The target is a GNAT-family acetyltransferase from Bacillota, and the chain shown may be a single domain of it. Enzymes of this family typically move an acetyl group from acetyl-CoA onto another molecule.

Target sequence: MISILFDKTNQRAIALDDNKEIGECTFIANNGIWTINHTIVDSNYQGQGIARRLVDQVVSQARLNQIKVSATCSYAQKLFEKDETYTDILAN

The binder is a 94-residue helical miniprotein, and the first version of it is the first reference.

Starting binder sequence: QNWIEMAERQGARASKGGFSEVHRFLENVAERLLPAQVQADEASRRGENPEPEYRRIYRGVYEIAMRVVDSLPDPEDRERARALLEFIMKLYAQ

The two are predicted to dock like this:
């Protein structure tokens, strides 16, 4: 069973298959902005929407903390460009 | 706004389901524990006592989650759910 959890200490969302880590979405926090800089999913788990769920976990936690989000990683940039539901939380 | 009552209600519903319902419940518990954990950690760094209400919510929700895990009839499902809950608690512990 795939779980998406927030690992505040290491500034990331993590994806687990039971207790096995199979993906992560990391960010750098600076000046009230979380910049997503890395999104990766184990190749055996791709095509299941896990990368989207990882980004969504970071966004959800940013909303709870009143933080704006930006992205330098290509996956998150493309997601934010094509899906207007993120517009309210994006920096700029 | 009453986290403990919501956890009890959601937990009772999850206890009637199988492993996937309990798994969904634990993910939701994790999302509701995060604000309490963040506030406690920030207060500790400043030398302050964390808000007692958040500590009570954290402890109460954990106890409810343990009961829901223990309600699973299959021992292997109980071990899997317990391992997830322990991982969640490690992410939010000092």
């Amino acid at each position: 069973m795939i779980s998406i959890l927030f690992d505040k200490t290491n500034q990331r969302a993590i994806a687990l298959d039971d207790n096995k880590e199979i993906g992560e979405c990391t960010f750098i926090a600076n000046n009230g902005i979380w910049t997503i800089n890395h999104t990766i999913v184990d190749s055996n788990y791709q095509g299941q929407g896990i990368a989207r769920r990882l980004v969504d976990q970071v966004v959800s936690q940013a909303r709870l903390n009143q933080i704006k989000v930006s992205a330098t990683c290509s996956y998150a940039q493309k997601l934010f460009e094509k899906d207007e539901t993120y517009t309210d939380i994006l920096a700029n | 706004q009453n986290w403990i009552e919501m956890a009890e209600r959601q937990g009772a519903r999850a206890s009637k389901g199988g492993f996937s319902e309990v798994h969904r419940f634990l993910e939701n518990v994790a999302e509701r524990l995060l604000p309490a954990q963040v506030q406690a950690d920030e207060a500790s760094r400043r030398g302050e006592n964390p808000e007692p209400e958040y500590r009570r919510i954290y402890r109460g929700v954990y106890e409810i989650a343990m009961r829901v895990v223990d309600s699973l009839p299959d021992p292997e499902d109980r071990e899997r759910a317990r391992a997830l809950l322990e991982f969640i608690m490690k992410l939010y512990a000092q």

The site on the target has two characters. One part is mostly greasy: M1 at the start of the chain, the strand residues I2 to D7, and I14 and L16 on a neighboring strand. The other is a helix from R53 to N65 that offers mainly polar or charged side chains, among them Q57, S60 and Q61, with L64 as a greasy exception. D18, in a loop, adds a negative charge.

The starting binder meets this surface mostly with its helices 2 and 5. On helix 2, F19 and H23 lie against the target's M1, H23 also hydrogen-bonds to S3, and E27 pairs with R53 while hydrogen-bonding to the backbone of I4. On helix 5, F87, I88 and L91 cover the target's L5 and its surroundings, and R80 forms a salt bridge with D18.

Nobody has measured binding for any of these designs: the structures are computed models, and every statement about affinity is a prediction. Each step below is compared with the reference, meaning the best design so far.

## Step 1: Y92->H

The swap is Y92->H, near the end of binder helix 5. Predicted affinity is much higher, so H92 enters the reference. In the old model, Y92 makes only a marginal contact with the target's F6, and H92 makes no steady contact at all. The visible gain is elsewhere: the binder's E31, on helix 2, now rests against the target's Q57 and hydrogen-bonds to S60. Losing a weak contact probably costs little, while polar E31 suits those polar partners. The contacts don't show how a change at position 92 would bring this about.

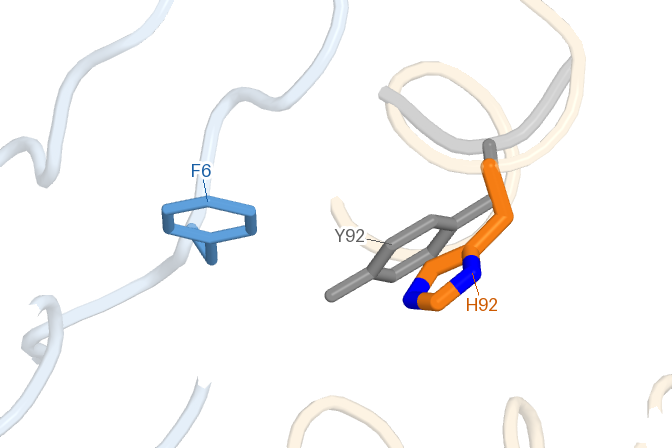
Close-up of Y92->H, with the old side chain in gray, the new one in orange and the target's F6 in blue. The close-ups each come from a single predicted structure, whose polar contacts are dashed; a bond that most other predictions lack is treated as absent in the text.

## Step 2: R32->K

Here R32->K changes a residue on binder helix 2. Predicted affinity is lower, and R32 stays. In the reference, R32 hydrogen-bonds to the target's S60; K32 has no lasting contact with the target. Both side chains are positively charged, so charge alone doesn't account for the difference. Arginine has more hydrogen-bonding groups than lysine, which may be why only R32 holds on to S60.

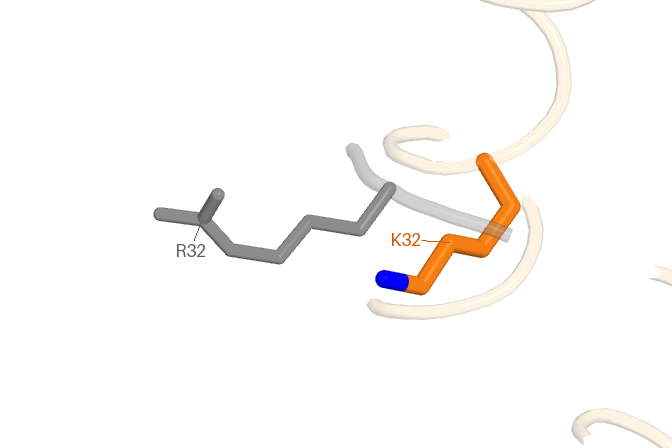
Close-up of R32->K, with the old binder laid onto the new pose and no target residue close enough to be drawn.

## Step 3: F87->L

The swap F87->L sits in the middle of binder helix 5, over the greasy strands. It gives a higher predicted affinity, and L87 becomes part of the reference. F87 touches the target's L5 and L16, whereas L87 keeps only L5. The greasy character is preserved, but there is less contact, not more, so the contacts don't explain the gain. What can be said is that this spot accepts a smaller greasy side chain.

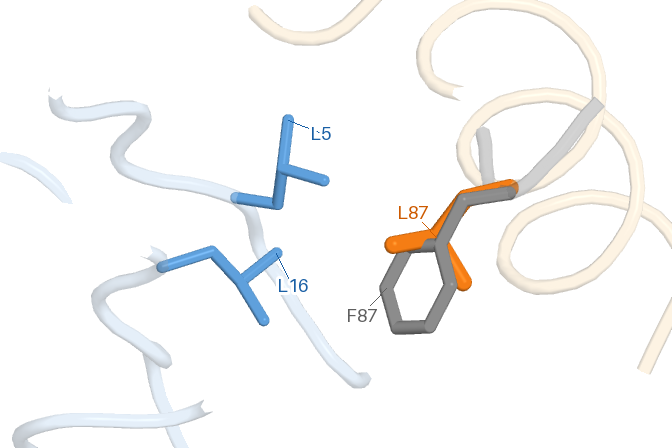
Close-up of F87->L beside the target's L5 and L16.

## Step 4: E31->Y

E31->Y replaces a charged side chain on binder helix 2 with a large aromatic one. The result is a much lower predicted affinity, and E31 remains. In the reference, E31 lies against the target's Q57 and hydrogen-bonds to S60, while its backbone hydrogen-bonds to Q61. With Y31, none of these contacts persists. A likely reason is that a bulky ring suits this polar patch less well than a slimmer, charged side chain.

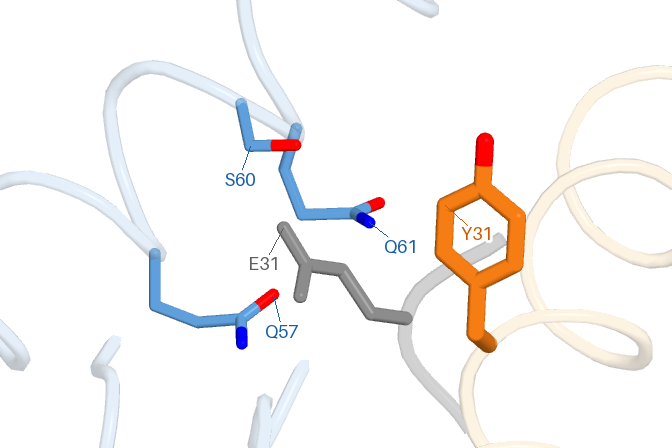
Close-up of E31->Y beside the target's Q57, S60 and Q61.

## Step 5: H23->M/E31->L

Two swaps on binder helix 2 come together: H23->M/E31->L. Predicted affinity falls a long way, and neither swap is kept. In the reference, H23 touches the target's M1 and hydrogen-bonds to S3, and E31 has its contacts with Q57, S60 and Q61. For the double variant, the model can't settle on a reliable placement of the binder, so the new contacts can't be read. Methionine and leucine side chains can't form the hydrogen bonds that histidine and glutamate make here, which probably hurts, but the pair doesn't show which swap matters more.

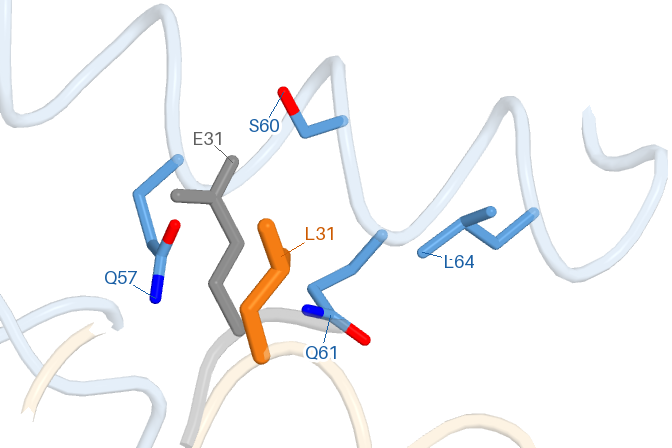
Close-up of the E31->L half of the pair beside the target's Q57, S60, Q61 and L64.

## Step 6: F19->Y

F19->Y, near the start of binder helix 2, adds one hydroxyl group to an aromatic ring. Predicted affinity is lower, so F19 stays. Both F19 and Y19 lie against the target's M1, and with Y19 the binder's H23 even gains a contact with S3. The contact list therefore gives no clear cause. One plausible inference is that a polar hydroxyl is less at home beside greasy M1.

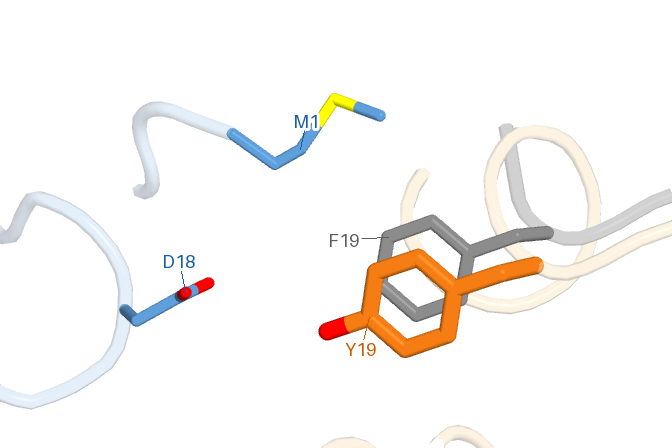
Close-up of F19->Y beside the target's M1 and D18.

## Step 7: A81->L

On binder helix 5, A81->L exchanges a very small side chain for a larger greasy one. Predicted affinity is higher, and L81 joins the reference. A81 has no lasting contact with the target, but L81 reaches M1, and the binder's L84 now touches M1 as well. Greasy side chains tend to gain by burying one another, so the added contact with M1 is a reasonable explanation.

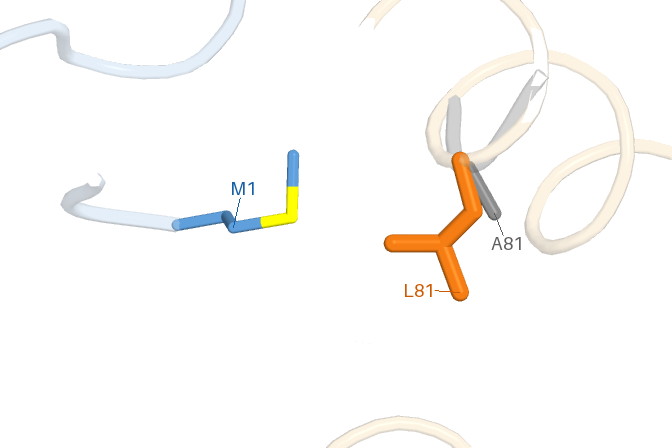
Close-up of A81->L beside the target's M1.

## Step 8: E27->D

E27->D shortens a side chain on binder helix 2 and keeps its negative charge. Even so, predicted affinity is much lower, and E27 is retained. E27 forms a salt bridge with the target's R53 and hydrogen-bonds to the backbone of I4. D27 has neither, only a marginal contact with S3, and the hydrogen bond from E31's backbone to Q61 disappears too. Since the charge is unchanged, the shorter reach of aspartate is the probable problem.

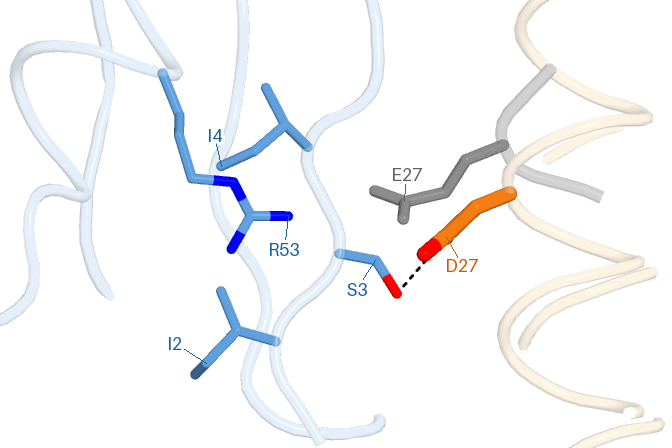
Close-up of E27->D beside the target's I2, S3, I4 and R53.

## Step 9: I88->T/L91->Q

This step pairs I88->T/L91->Q, both on binder helix 5. Predicted affinity is much lower, and the reference keeps I88 and L91. I88 sits against the target's L5, and L91 against L5 and D7. With both swaps in place the modelled pose is unreliable, so nothing firm can be said about what T88 and Q91 touch. Each swap puts a more polar side chain near greasy L5, which likely weakens the fit, though the two effects can't be separated.

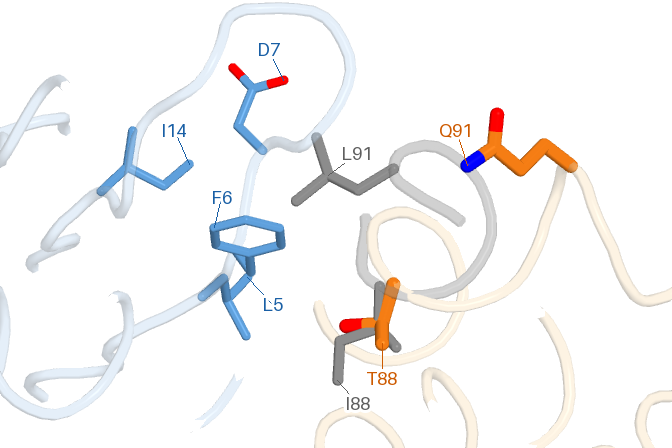
Close-up of I88->T/L91->Q, with the variant laid onto the earlier design's pose, beside the target's L5, F6, D7 and I14.

## Step 10: H23->Y

H23->Y returns to binder position 23, this time alone. Predicted affinity drops sharply, and H23 stays. The reference histidine touches the target's M1 and hydrogen-bonds to S3; with Y23, the model offers no dependable pose from which to read contacts. Tyrosine can also form hydrogen bonds, so its larger size may be what fails to fit here.

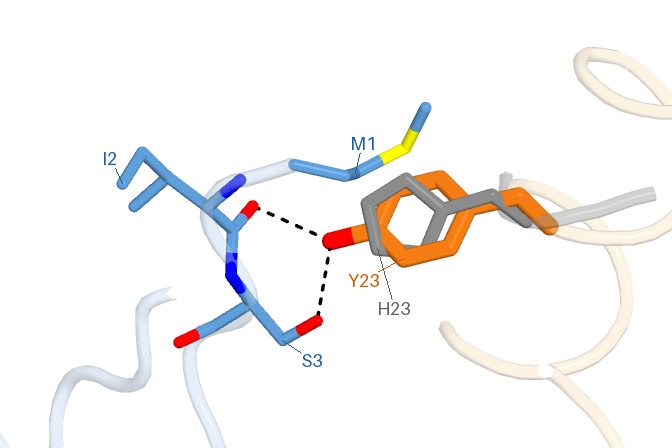
Close-up of H23->Y beside the target's M1, I2 and S3.

## Step 11: E42->D

The swap E42->D is on binder helix 3. Predicted affinity is essentially unchanged, and E42 is left in the reference. Neither E42 nor D42 has a lasting contact with the target. Both carry a negative charge, so a small change in length away from the interface would be expected to matter little.

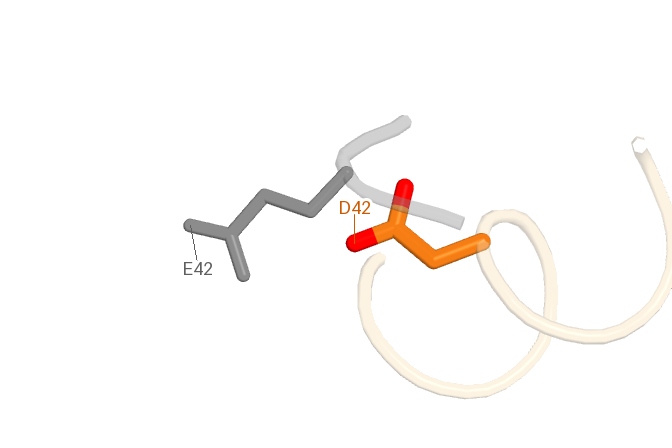
Close-up of E42->D, with the old binder laid onto the new pose and no target residue close enough to be drawn.

## Step 12: A30->V/I88->F

A30->V on binder helix 2 is combined with I88->F on helix 5. Together they bring a much lower predicted affinity, and neither is carried forward. A30 only grazes the target's L5, and V30 has no lasting contact. I88 and F88 both rest against L5. The variant even gains contacts elsewhere: the binder's L34 with F6, P35 with L64, and L84 with S3. The contacts don't explain the drop, and the pair doesn't reveal which swap is responsible. It does show that a longer contact list need not mean a better prediction.

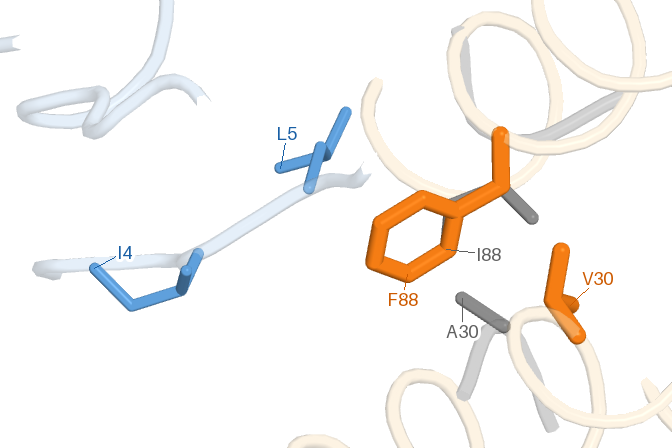
Close-up of A30->V/I88->F beside the target's I4 and L5.

## Step 13: Q39->H/Q94->L

Q39->H on binder helix 3 comes with Q94->L at the very end of the chain. Predicted affinity is higher, and both swaps enter the reference. Q39 gives up a hydrogen bond to the backbone of the target's L64, and Q94 a faint contact with T9; neither new side chain has a lasting contact of its own. Nearby, however, the binder's P35 now touches L64 and Q37 touches N65. These new contacts may make up for the lost ones, but credit can't be divided between the two swaps.

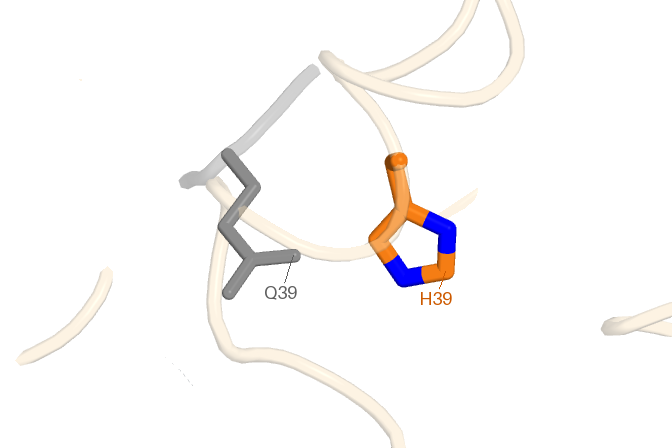
Close-up of the Q39->H half of the pair, with the old binder laid onto the new pose and no target residue close enough to be drawn.

## Step 14: E31->S

E31->S tests a small polar side chain at binder position 31. Predicted affinity is lower, though the fall is smaller than with E31->Y, and E31 stays. S31 keeps the backbone hydrogen bond to the target's Q61 but loses the contact with Q57 and the hydrogen bond to S60. Serine is polar but short, so it probably can't reach what glutamate reaches.

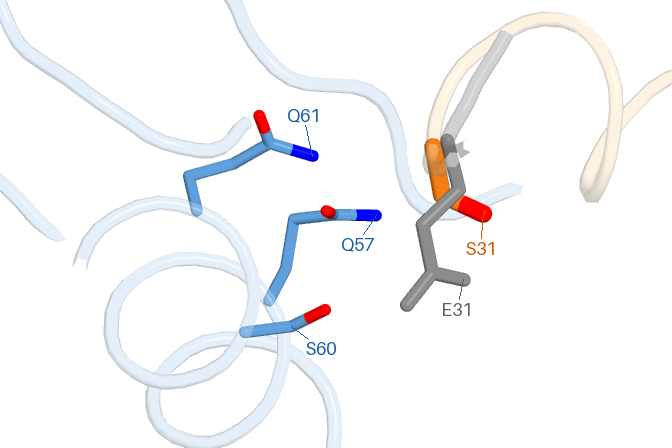
Close-up of E31->S beside the target's Q57, S60 and Q61.

## Step 15: L81->Y

At binder position 81, L81->Y trades the leucine gained earlier for a tyrosine. Predicted affinity is much lower, and L81 stays. L81 rests against the target's M1, while the model with Y81 gives no trustworthy pose. Tyrosine is both bulkier and more polar than leucine, and either property could disturb the fit beside M1.

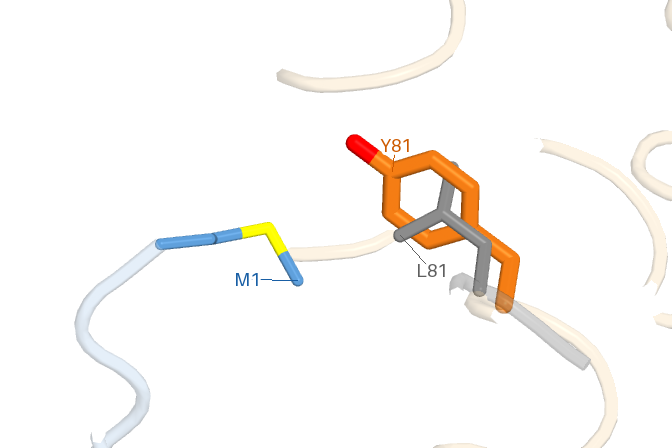
Close-up of L81->Y beside the target's M1.

## Step 16: E27->R

E27->R reverses the charge at binder position 27. Predicted affinity is much lower, and the reference keeps E27. The glutamate's salt bridge with the target's R53 and its hydrogen bond to the backbone of I4 are both at stake, and with R27 the binder can't be placed reliably. Two positive charges facing each other would repel, which is the likely difficulty.

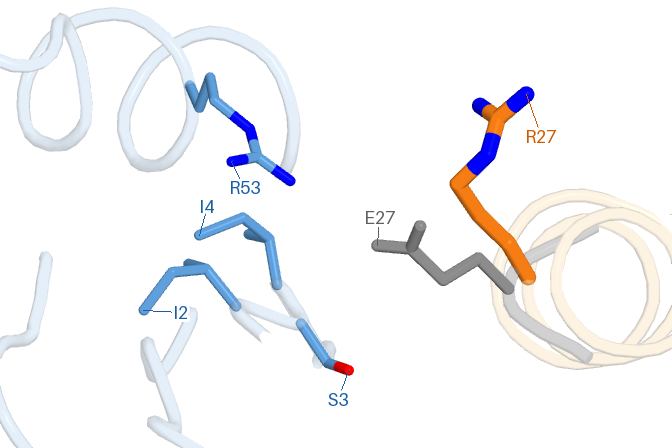
Close-up of E27->R beside the target's I2, S3, I4 and R53.

## The best design and what this target wants

The best design is the reference left by step 13. It carries Y92->H, F87->L, A81->L, Q39->H and Q94->L, and its predicted affinity is much higher than that of the starting binder.

Final binder sequence: QNWIEMAERQGARASKGGFSEVHRFLENVAERLLPAQVHADEASRRGENPEPEYRRIYRGVYEIAMRVVDSLPDPEDRERLRALLELIMKLHAL

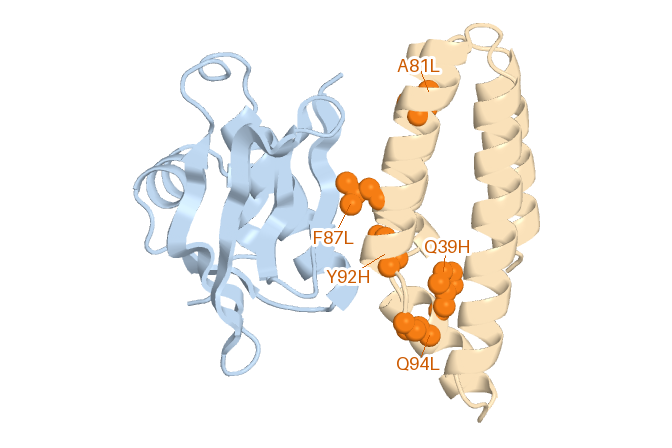
The whole final complex, with the target in pale blue, the binder in pale orange, and the side chains that differ from the start as orange spheres.

The predictions favor a binder that matches the two characters of the site. Against the target's polar helix, binder position 27 wants a side chain that is both negative and long enough to reach R53 and the backbone of I4: aspartate is too short, and arginine has the wrong charge. Position 31 also favors glutamate, which meets Q57 and S60. Serine loses those contacts, tyrosine does worse, and leucine fares badly in a pair that leaves its own share uncertain.

Around M1, the predictions favor greasy side chains at binder positions 19, 81 and 84. Phenylalanine is preferred to tyrosine at 19, and leucine to alanine or tyrosine at 81. Position 23 favors histidine, which touches M1 and hydrogen-bonds to S3; tyrosine is predicted to be much worse, and methionine was seen only alongside another swap.

Over L5, binder positions 87, 88 and 91 carry greasy side chains. Leucine is favored over phenylalanine at 87. Keeping isoleucine at 88 and leucine at 91 looks wise, although their replacements were only tried in pairs. R80 pairs with D18 throughout, a sensible match of charges that no swap tests.

What to avoid, then, is shortening or reversing the charge at 27, placing tyrosine at 19, 23, 31 or 81, and, more tentatively, putting polar side chains over L5. Contacts are a useful guide but an incomplete one: F87->L improves the prediction with fewer of them, and A30->V/I88->F worsens it with more.